Mutating a minibinder against a Paracoccus VapC family toxin

The target is a type II toxin-antitoxin system VapC family toxin from Paracoccus.

Target sequence: MNYLIDTHLLLWAAFGADRLPDRARAIMAEPRHRLWFSAASIWEVSIKRALDRPDFRVDPGVLRAGLLSNDYHELPVEGRHCLALTALPALHSDPFDRMLLAQAITEGLILLTADRAIGRYGGPVEMV

Starting binder: MVEEKVEELLRIVERIVRRNPGKDRSEIFEEIFREFDKFDVDELEKVLAYLEARSSDDDDDIRQLLIFALNEYLNFYKIKAERREQRRRRQ

This is the structural model for those sequences.
Amino acid sequence: MNYLIDTHLLLWAAFGADRLPDRARAIMAEPRHRLWFSAASIWEVSIKRALDRPDFRVDPGVLRAGLLSNDYHELPVEGRHCLALTALPALHSDPFDRMLLAQAITEGLILLTADRAIGRYGGPVEMV
Amino acid sequence: MVEEKVEELLRIVERIVRRNPGKDRSEIFEEIFREFDKFDVDELEKVLAYLEARSSDDDDDIRQLLIFALNEYLNFYKIKAERREQRRRRQ
Repeated sequence: MNYLIDTHLLLWAAFGADRLPDRARAIMAEPRHRLWFSAASIWEVSIKRALDRPDFRVDPGVLRAGLLSNDYHELPVEGRHCLALTALPALHSDPFDRMLLAQAITEGLILLTADRAIGRYGGPVEMV
Repeated sequence: MVEEKVEELLRIVERIVRRNPGKDRSEIFEEIFREFDKFDVDELEKVLAYLEARSSDDDDDIRQLLIFALNEYLNFYKIKAERREQRRRRQ
């Protein structure tokens, strides 16, 4: 199975692995699965870091380095992913979540997420 | 004993930083993680515990880099160890 891992789960894998939901941990630990992260998730972390919040100190470059060093595959954001957004229902959702779902649809990946709002889109989403 | 390992790791991180002037943090951390692969994970865990027990806002940049790198490495290690265990069971 090819999983696109959402931003929150990536952050937990890198910086709070004990907080991963049991199902997410089982999926991410399964050696037959290929794990992907989107450049959109790196962009989201970059935006949160730029806001200089006291409770958010994650360096996006360090997150990316850790992911690549641990056999996660990077998915760039391409124009066709951006166009795929037009096919999504007009629901109230985070623009980064919408991009991740559009990429999962376009690339034939399963979006792994704990965010119930994303699960309501009905696409290739696995809830944890 | 742990203090000697702490000093060794600090020297490794400092050398990597000095050898890579102008490099971004992602490149530096990739090299640091490769060096951590050479150590026993139990030793890395003890070093992290030692450093965190003595952590302060006044810590120098190299010490803070080592703490952060150890934290990320060990978090990914927990998942990675489970993947290797599952692979062995299938062979």

All structures and binding outcomes here come from computation, and none has been measured.

Mutant 1. F29W, in the binder's second helix, is predicted to strengthen binding. Phe29 rests against target Val62, while the larger tryptophan reaches Ala65 as well, probably covering more of this nonpolar helix face. Binder Glu30 and Phe33 lose their contacts with that helix, but the mutant still becomes the baseline.

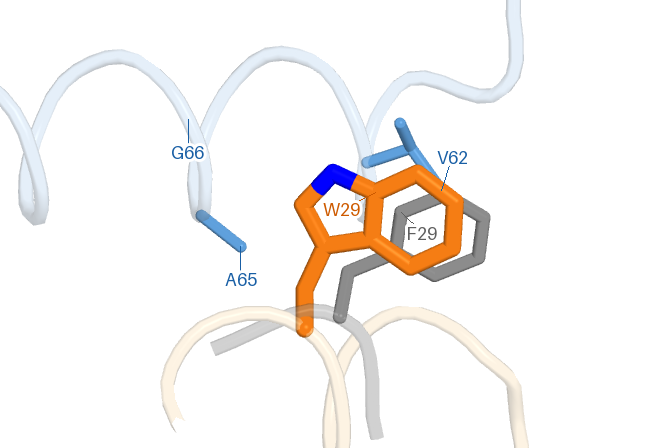
F29W beside target Val62, Ala65 and Gly66, with the old side chain in gray, the new one in orange and target residues in blue. In every panel, a dashed line is a polar contact in that particular model; only those that persist from model to model count as bonds in the text.

Mutant 2. Together, K78S and K80Q are predicted to be strongly deleterious. In the baseline, Lys78 on the fourth helix touches target Ala17 and forms a salt bridge with Asp18, and Lys80 in the following loop hydrogen-bonds to target Asn70. The mutant cannot be placed reliably on the target, so its contacts are unknown. Serine has no charge to offer Asp18, but neither mutation can be blamed alone. Both lysines stay.

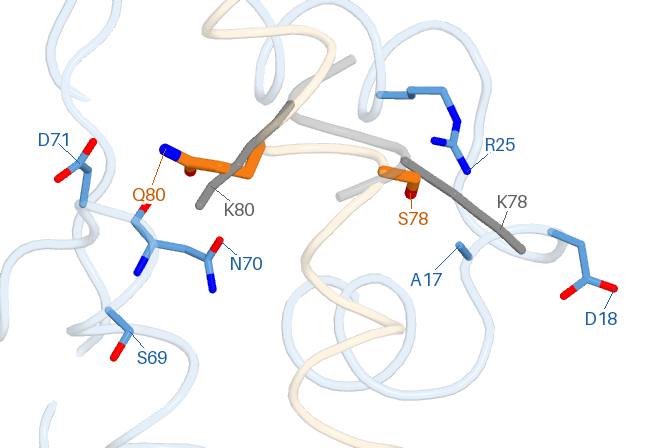
K78S and K80Q, with target Ala17, Asp18 and Asn70.

Mutant 3. F68N, in the fourth helix, is predicted to be helpful. Phe68 has no consistent target contact in this baseline, and asparagine only grazes target Val62, so the contacts do not explain the gain. Removing an underused hydrophobic ring may play a part. Asn68 is carried forward.

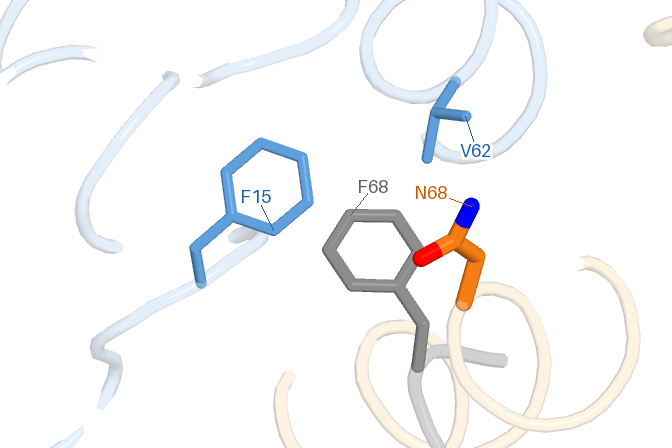
F68N near target Phe15 and Val62.

Mutant 4. K80Y is predicted to weaken binding. The loop residue trades its hydrogen bond to target Asn70 for one to Tyr72, and its ring lies against Met28, Asn70 and Tyr72. Meanwhile binder Phe76 loses target Tyr72, and binder Glu82 loses target Arg25 and Ala29. These losses may outweigh the new contacts, including those gained by binder Arg83. The baseline keeps Lys80.

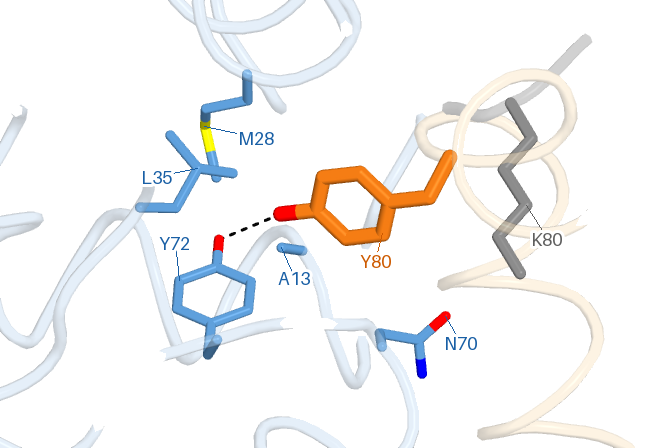
K80Y among target Met28, Asn70 and Tyr72.

Mutant 5. The pair N71L and E72V, in the fourth helix, is predicted to be beneficial. Leu71 settles against target Phe15, which asparagine only brushed. Val72 keeps the glutamate's contacts with target Phe15 and Val62, though not Ala14. Nonpolar side chains plausibly suit this greasy patch better than an amide and an acid, which are costly to strip of water. Binder Phe33 also regains the target helix at Ala65 and Gly66. The separate contributions are unknown, and both mutations enter the baseline.

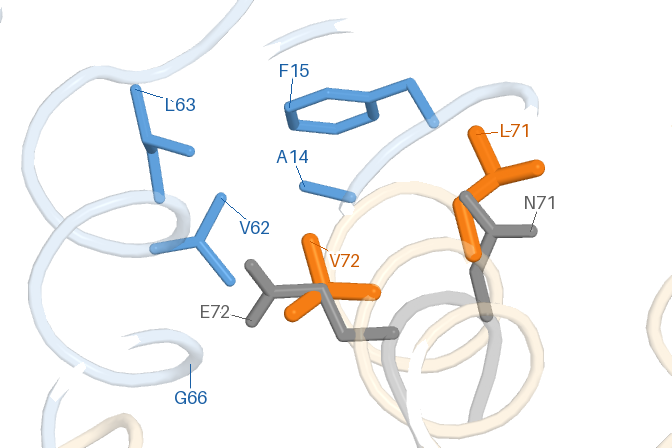
N71L and E72V facing target Ala14, Phe15 and Val62.

Mutant 6. Combining I79L, K80L and R90K is predicted to be harmful. Ile79, in the fourth helix, touches target Ala13, Ala17, Met28 and Ala29, whereas leucine keeps only Ala13 and turns toward Leu20 and Arg25. Leu80 still meets target Asn70 but cannot hydrogen-bond through its side chain. In the fifth helix, Lys90 gives up the arginine's salt bridge to target Glu30, along with its proximity to the like-charged Arg32. Any of these changes could matter, and none is kept.

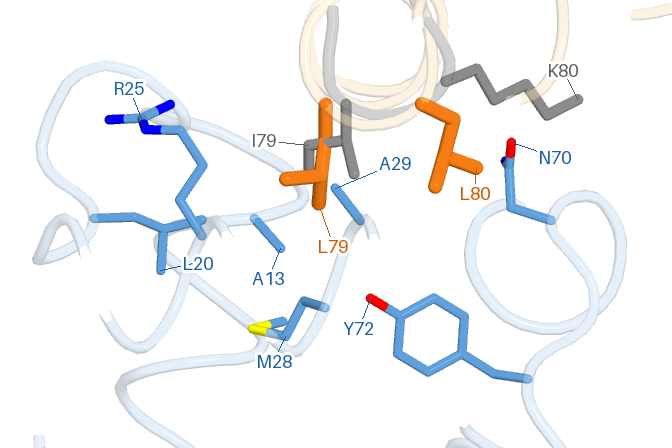
I79L and K80L, with target Ala13, Leu20, Arg25, Met28, Ala29 and Asn70.

Mutant 7. F76A is predicted to weaken binding severely. From the fourth helix, Phe76 bridges two parts of the target, Ala13 and Ala14 on one side and Gly66, Leu67, Asn70 and Tyr72 on the other. Alanine makes only faint contact with Ala13 and Asn70, presumably leaving the space between them unfilled. Phe76 stays.

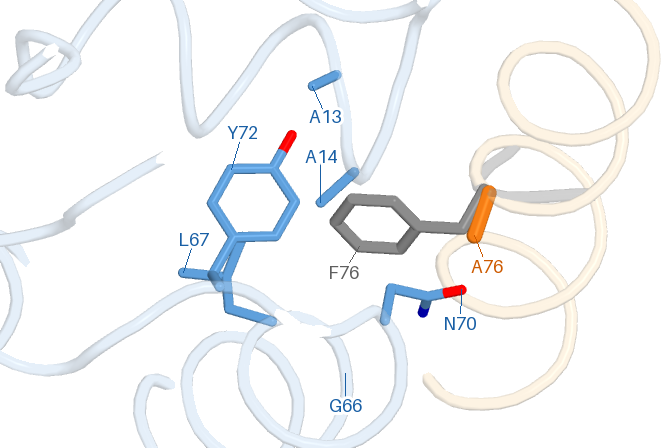
F76A amid target Ala13, Ala14, Gly66, Leu67, Asn70 and Tyr72.

Mutant 8. E82Q, in the fifth helix, is predicted to be neutral. Glutamate lies against target Arg25 and Ala29, and glutamine retains only Arg25. The acid makes no salt bridge to that arginine in the model, which may be why its charge is dispensable. The baseline is unchanged.

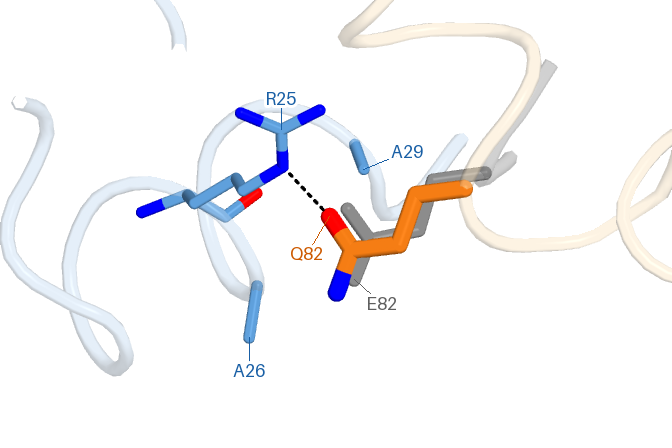
E82Q beside target Arg25 and Ala29.

Mutant 9. For N75Q, in the fourth helix, the prediction is strongly deleterious. Asn75 hydrogen-bonds to the backbone of target Ala14 and Ala17 and also touches Phe15. Glutamine stays against both alanines but loses the hydrogen bonds and Phe15. Binder Lys78 loses its salt bridge to target Asp18 too, and binder Phe76 and Ile79 give up contacts. An extra methylene seems to carry the amide past its backbone partners and unsettle its neighbors. Asn75 is retained.

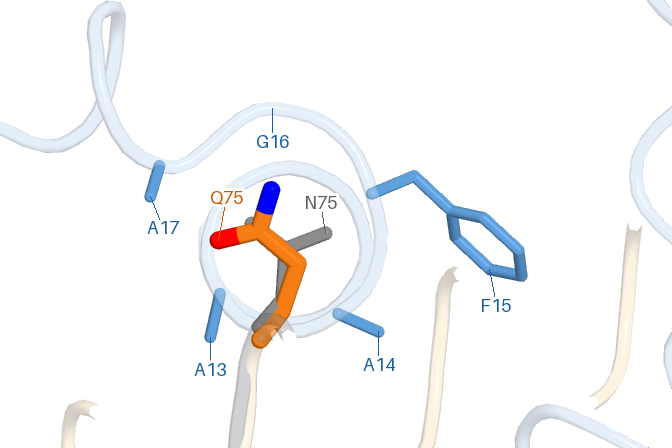
N75Q along the target stretch from Ala13 to Ala17.

Mutant 10. R83K is predicted to be harmless, though no improvement. Both side chains reach from the fifth helix to target Ala29 and Pro31, suggesting that either long, basic residue serves here. Arg83 remains in the baseline.

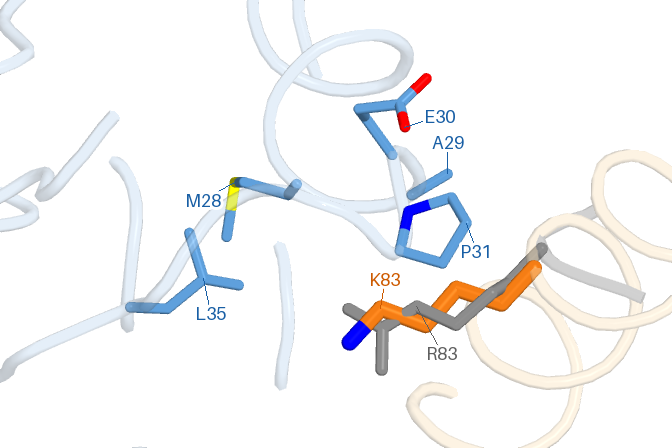
R83K near target Ala29 and Pro31.

Mutant 11. Q86N, further along the fifth helix, is predicted to be neutral. Glutamine leans on target Ala29, while asparagine hydrogen-bonds to that residue's backbone and touches Pro31. A bond at this peripheral site may gain little over bonding to water. The mutation is not adopted.

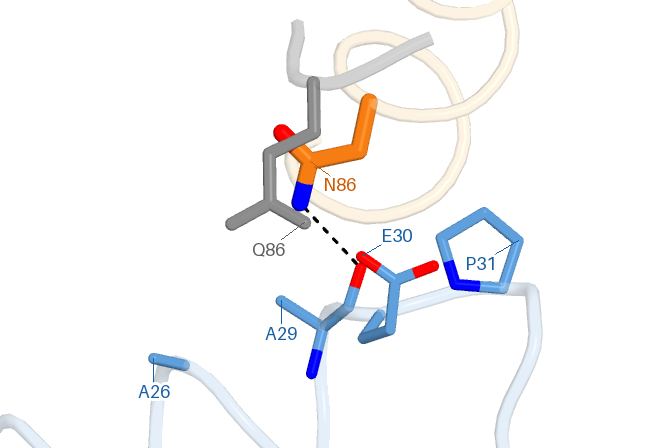
Q86N next to target Ala29 and Pro31.

Mutant 12. W29Y is predicted to strengthen binding. Tyrosine keeps the contacts that tryptophan now makes with target Asp59, Gly61, Val62 and Ala65, and adds a hydrogen bond to Asp59. Nearby, binder Arg25 gains a salt bridge to Asp59, and binder Ser26 touches target Gly61 and hydrogen-bonds to Arg64. Tyrosine appears to suit both the nonpolar helix face and the acidic loop residue beside it. This is the new baseline.

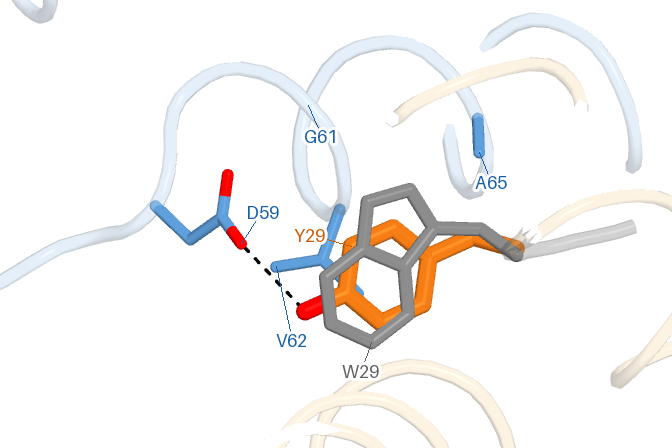
W29Y against target Asp59, Gly61, Val62 and Ala65.

Mutant 13. R25K, L71A and F76L together are predicted to be deleterious. Binder Lys25 preserves the salt bridge to target Asp59 but loses Gly61, and neighboring Ser26 comes away from the target helix. Binder position 71 only skims target Ala14 as either leucine or alanine. Leu76 keeps much of the phenylalanine's footprint but misses target Leu67 and Tyr72. Underfilling that site would agree with F76A, although this mutant does not isolate the cause. All three are discarded.

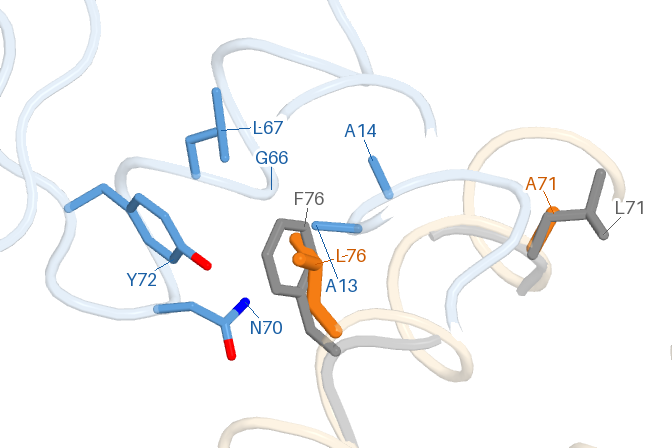
L71A and F76L, with target Ala13, Ala14, Gly66, Leu67, Asn70 and Tyr72.

Mutant 14. The predicted effect of I79Q is neutral. Glutamine keeps target Ala17, loses Met28 and Ala29, and replaces packing against Ala13 with a hydrogen bond to its backbone. The polar bond may offset the lost nonpolar contact, so this position does not seem to require a hydrophobic residue. The baseline keeps Ile79.

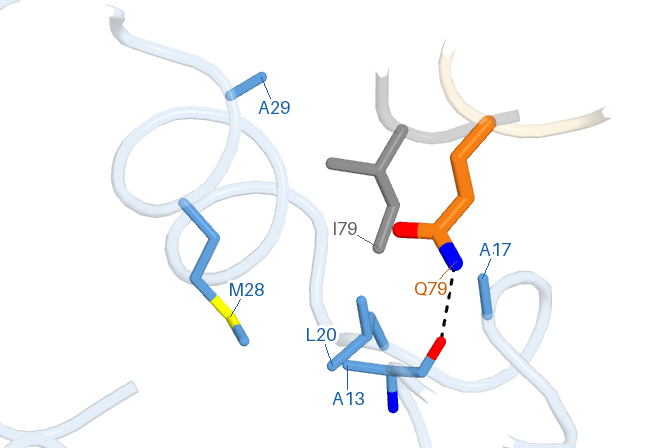
I79Q among target Ala13, Ala17, Met28 and Ala29.

Mutant 15. F76V is predicted to be very harmful. Valine holds on to target Gly66 and Asn70 but cannot reach Ala13, Ala14, Leu67 or Tyr72, and binder Asn75 loses its hydrogen bond to the target's Ala14 backbone. Taken with the alanine mutant, this suggests that the site needs size and reach as well as hydrophobicity. Phe76 stays again.

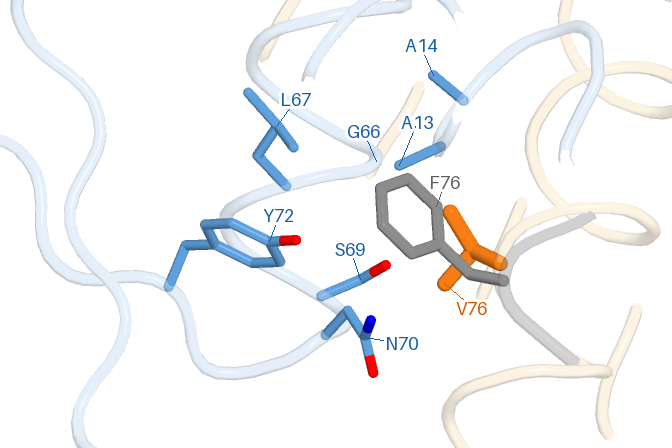
F76V, surrounded by target Ala13, Ala14, Gly66, Leu67, Asn70 and Tyr72.

Mutant 16. K80Y, made on the current baseline, is predicted to be neutral. Lys80 now only brushes target Asn70, whereas tyrosine contacts Met28, Ala29, Asn70 and Tyr72 and hydrogen-bonds to Tyr72. As in mutant 4, binder Phe76 loses target Tyr72. The milder outcome may reflect that the lysine no longer has a hydrogen bond to give up. The mutation is not kept.

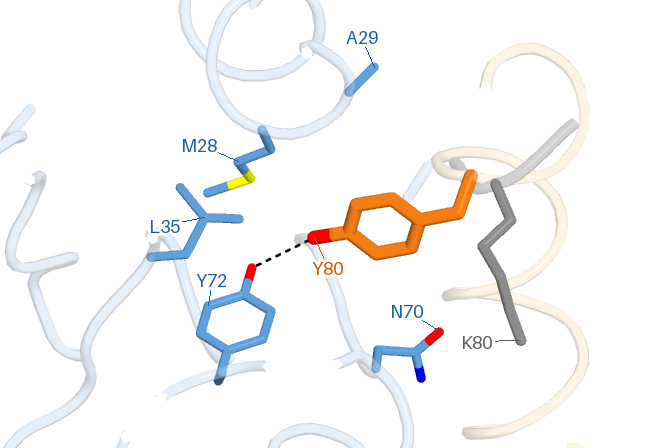
K80Y with target Met28, Ala29, Asn70 and Tyr72.

Mutant 17. The combination of E30M, K80Y and A81P is predicted to strengthen binding. In the second helix, Met30 touches target Ala65 and Leu68 as glutamate did, but offers them an uncharged, hydrophobic surface. Tyr80 again lies against target Met28, Asn70 and Tyr72, now hydrogen-bonding to the Met28 backbone as well as Tyr72, and this time binder Phe76 keeps its Tyr72 contact. Position 81, at the start of the fifth helix, has no consistent target contact as alanine or proline, though proline could stiffen the turn beside Tyr80. Since K80Y alone was neutral, the gain appears to need at least one of its companions. All three are carried forward.

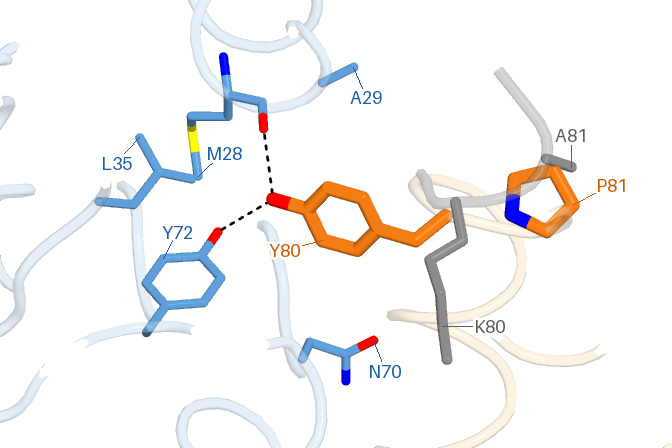
K80Y and A81P, with target Met28, Ala29, Asn70 and Tyr72.

Mutant 17 is the best design overall. It differs from the start by F29Y, E30M, F68N, N71L, E72V, K80Y and A81P, has a confidently modelled interface, and is predicted to bind far more strongly.

Final binder: MVEEKVEELLRIVERIVRRNPGKDRSEIYMEIFREFDKFDVDELEKVLAYLEARSSDDDDDIRQLLINALLVYLNFYKIYPERREQRRRRQ

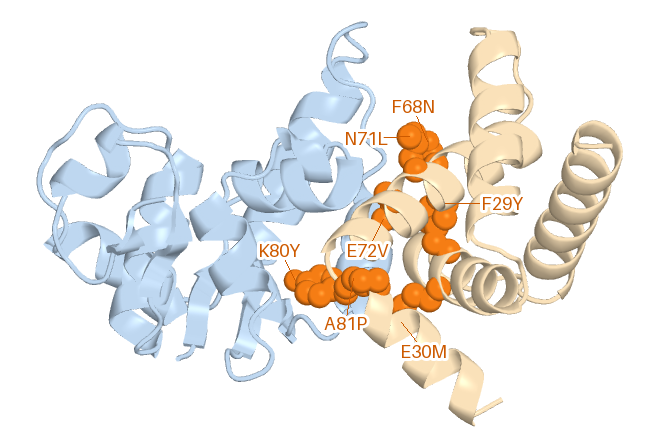
The final complex, with the target in pale blue, the binder in pale orange and side chains that differ from the start as orange spheres.

The predictions favor a binder whose fourth helix places a large aromatic, Phe76, between target Ala13 and Ala14 and the region from Gly66 to Tyr72, with the short amide of Asn75 bonding to the target backbone around Ala17. Shrinking position 76 to alanine or valine and lengthening position 75 to glutamine are the clearest single changes to avoid. Lys78 is worth keeping opposite target Asp18, although it was only replaced alongside another mutation. Nonpolar residues at binder positions 71 and 72 are favored as a pair near target Phe15 and Val62, while position 68 does better with asparagine than phenylalanine.

On the second helix, the predictions favor tyrosine at position 29, covering target Val62 and Ala65 and joining binder Arg25 in engaging Asp59. Met30, Tyr80 and Pro81 are favored as a set, but Tyr80 alone brings no predicted gain despite its added contacts. Binder position 79 tolerates glutamine, and positions 82, 83 and 86 accept conservative swaps with little predicted effect on binding.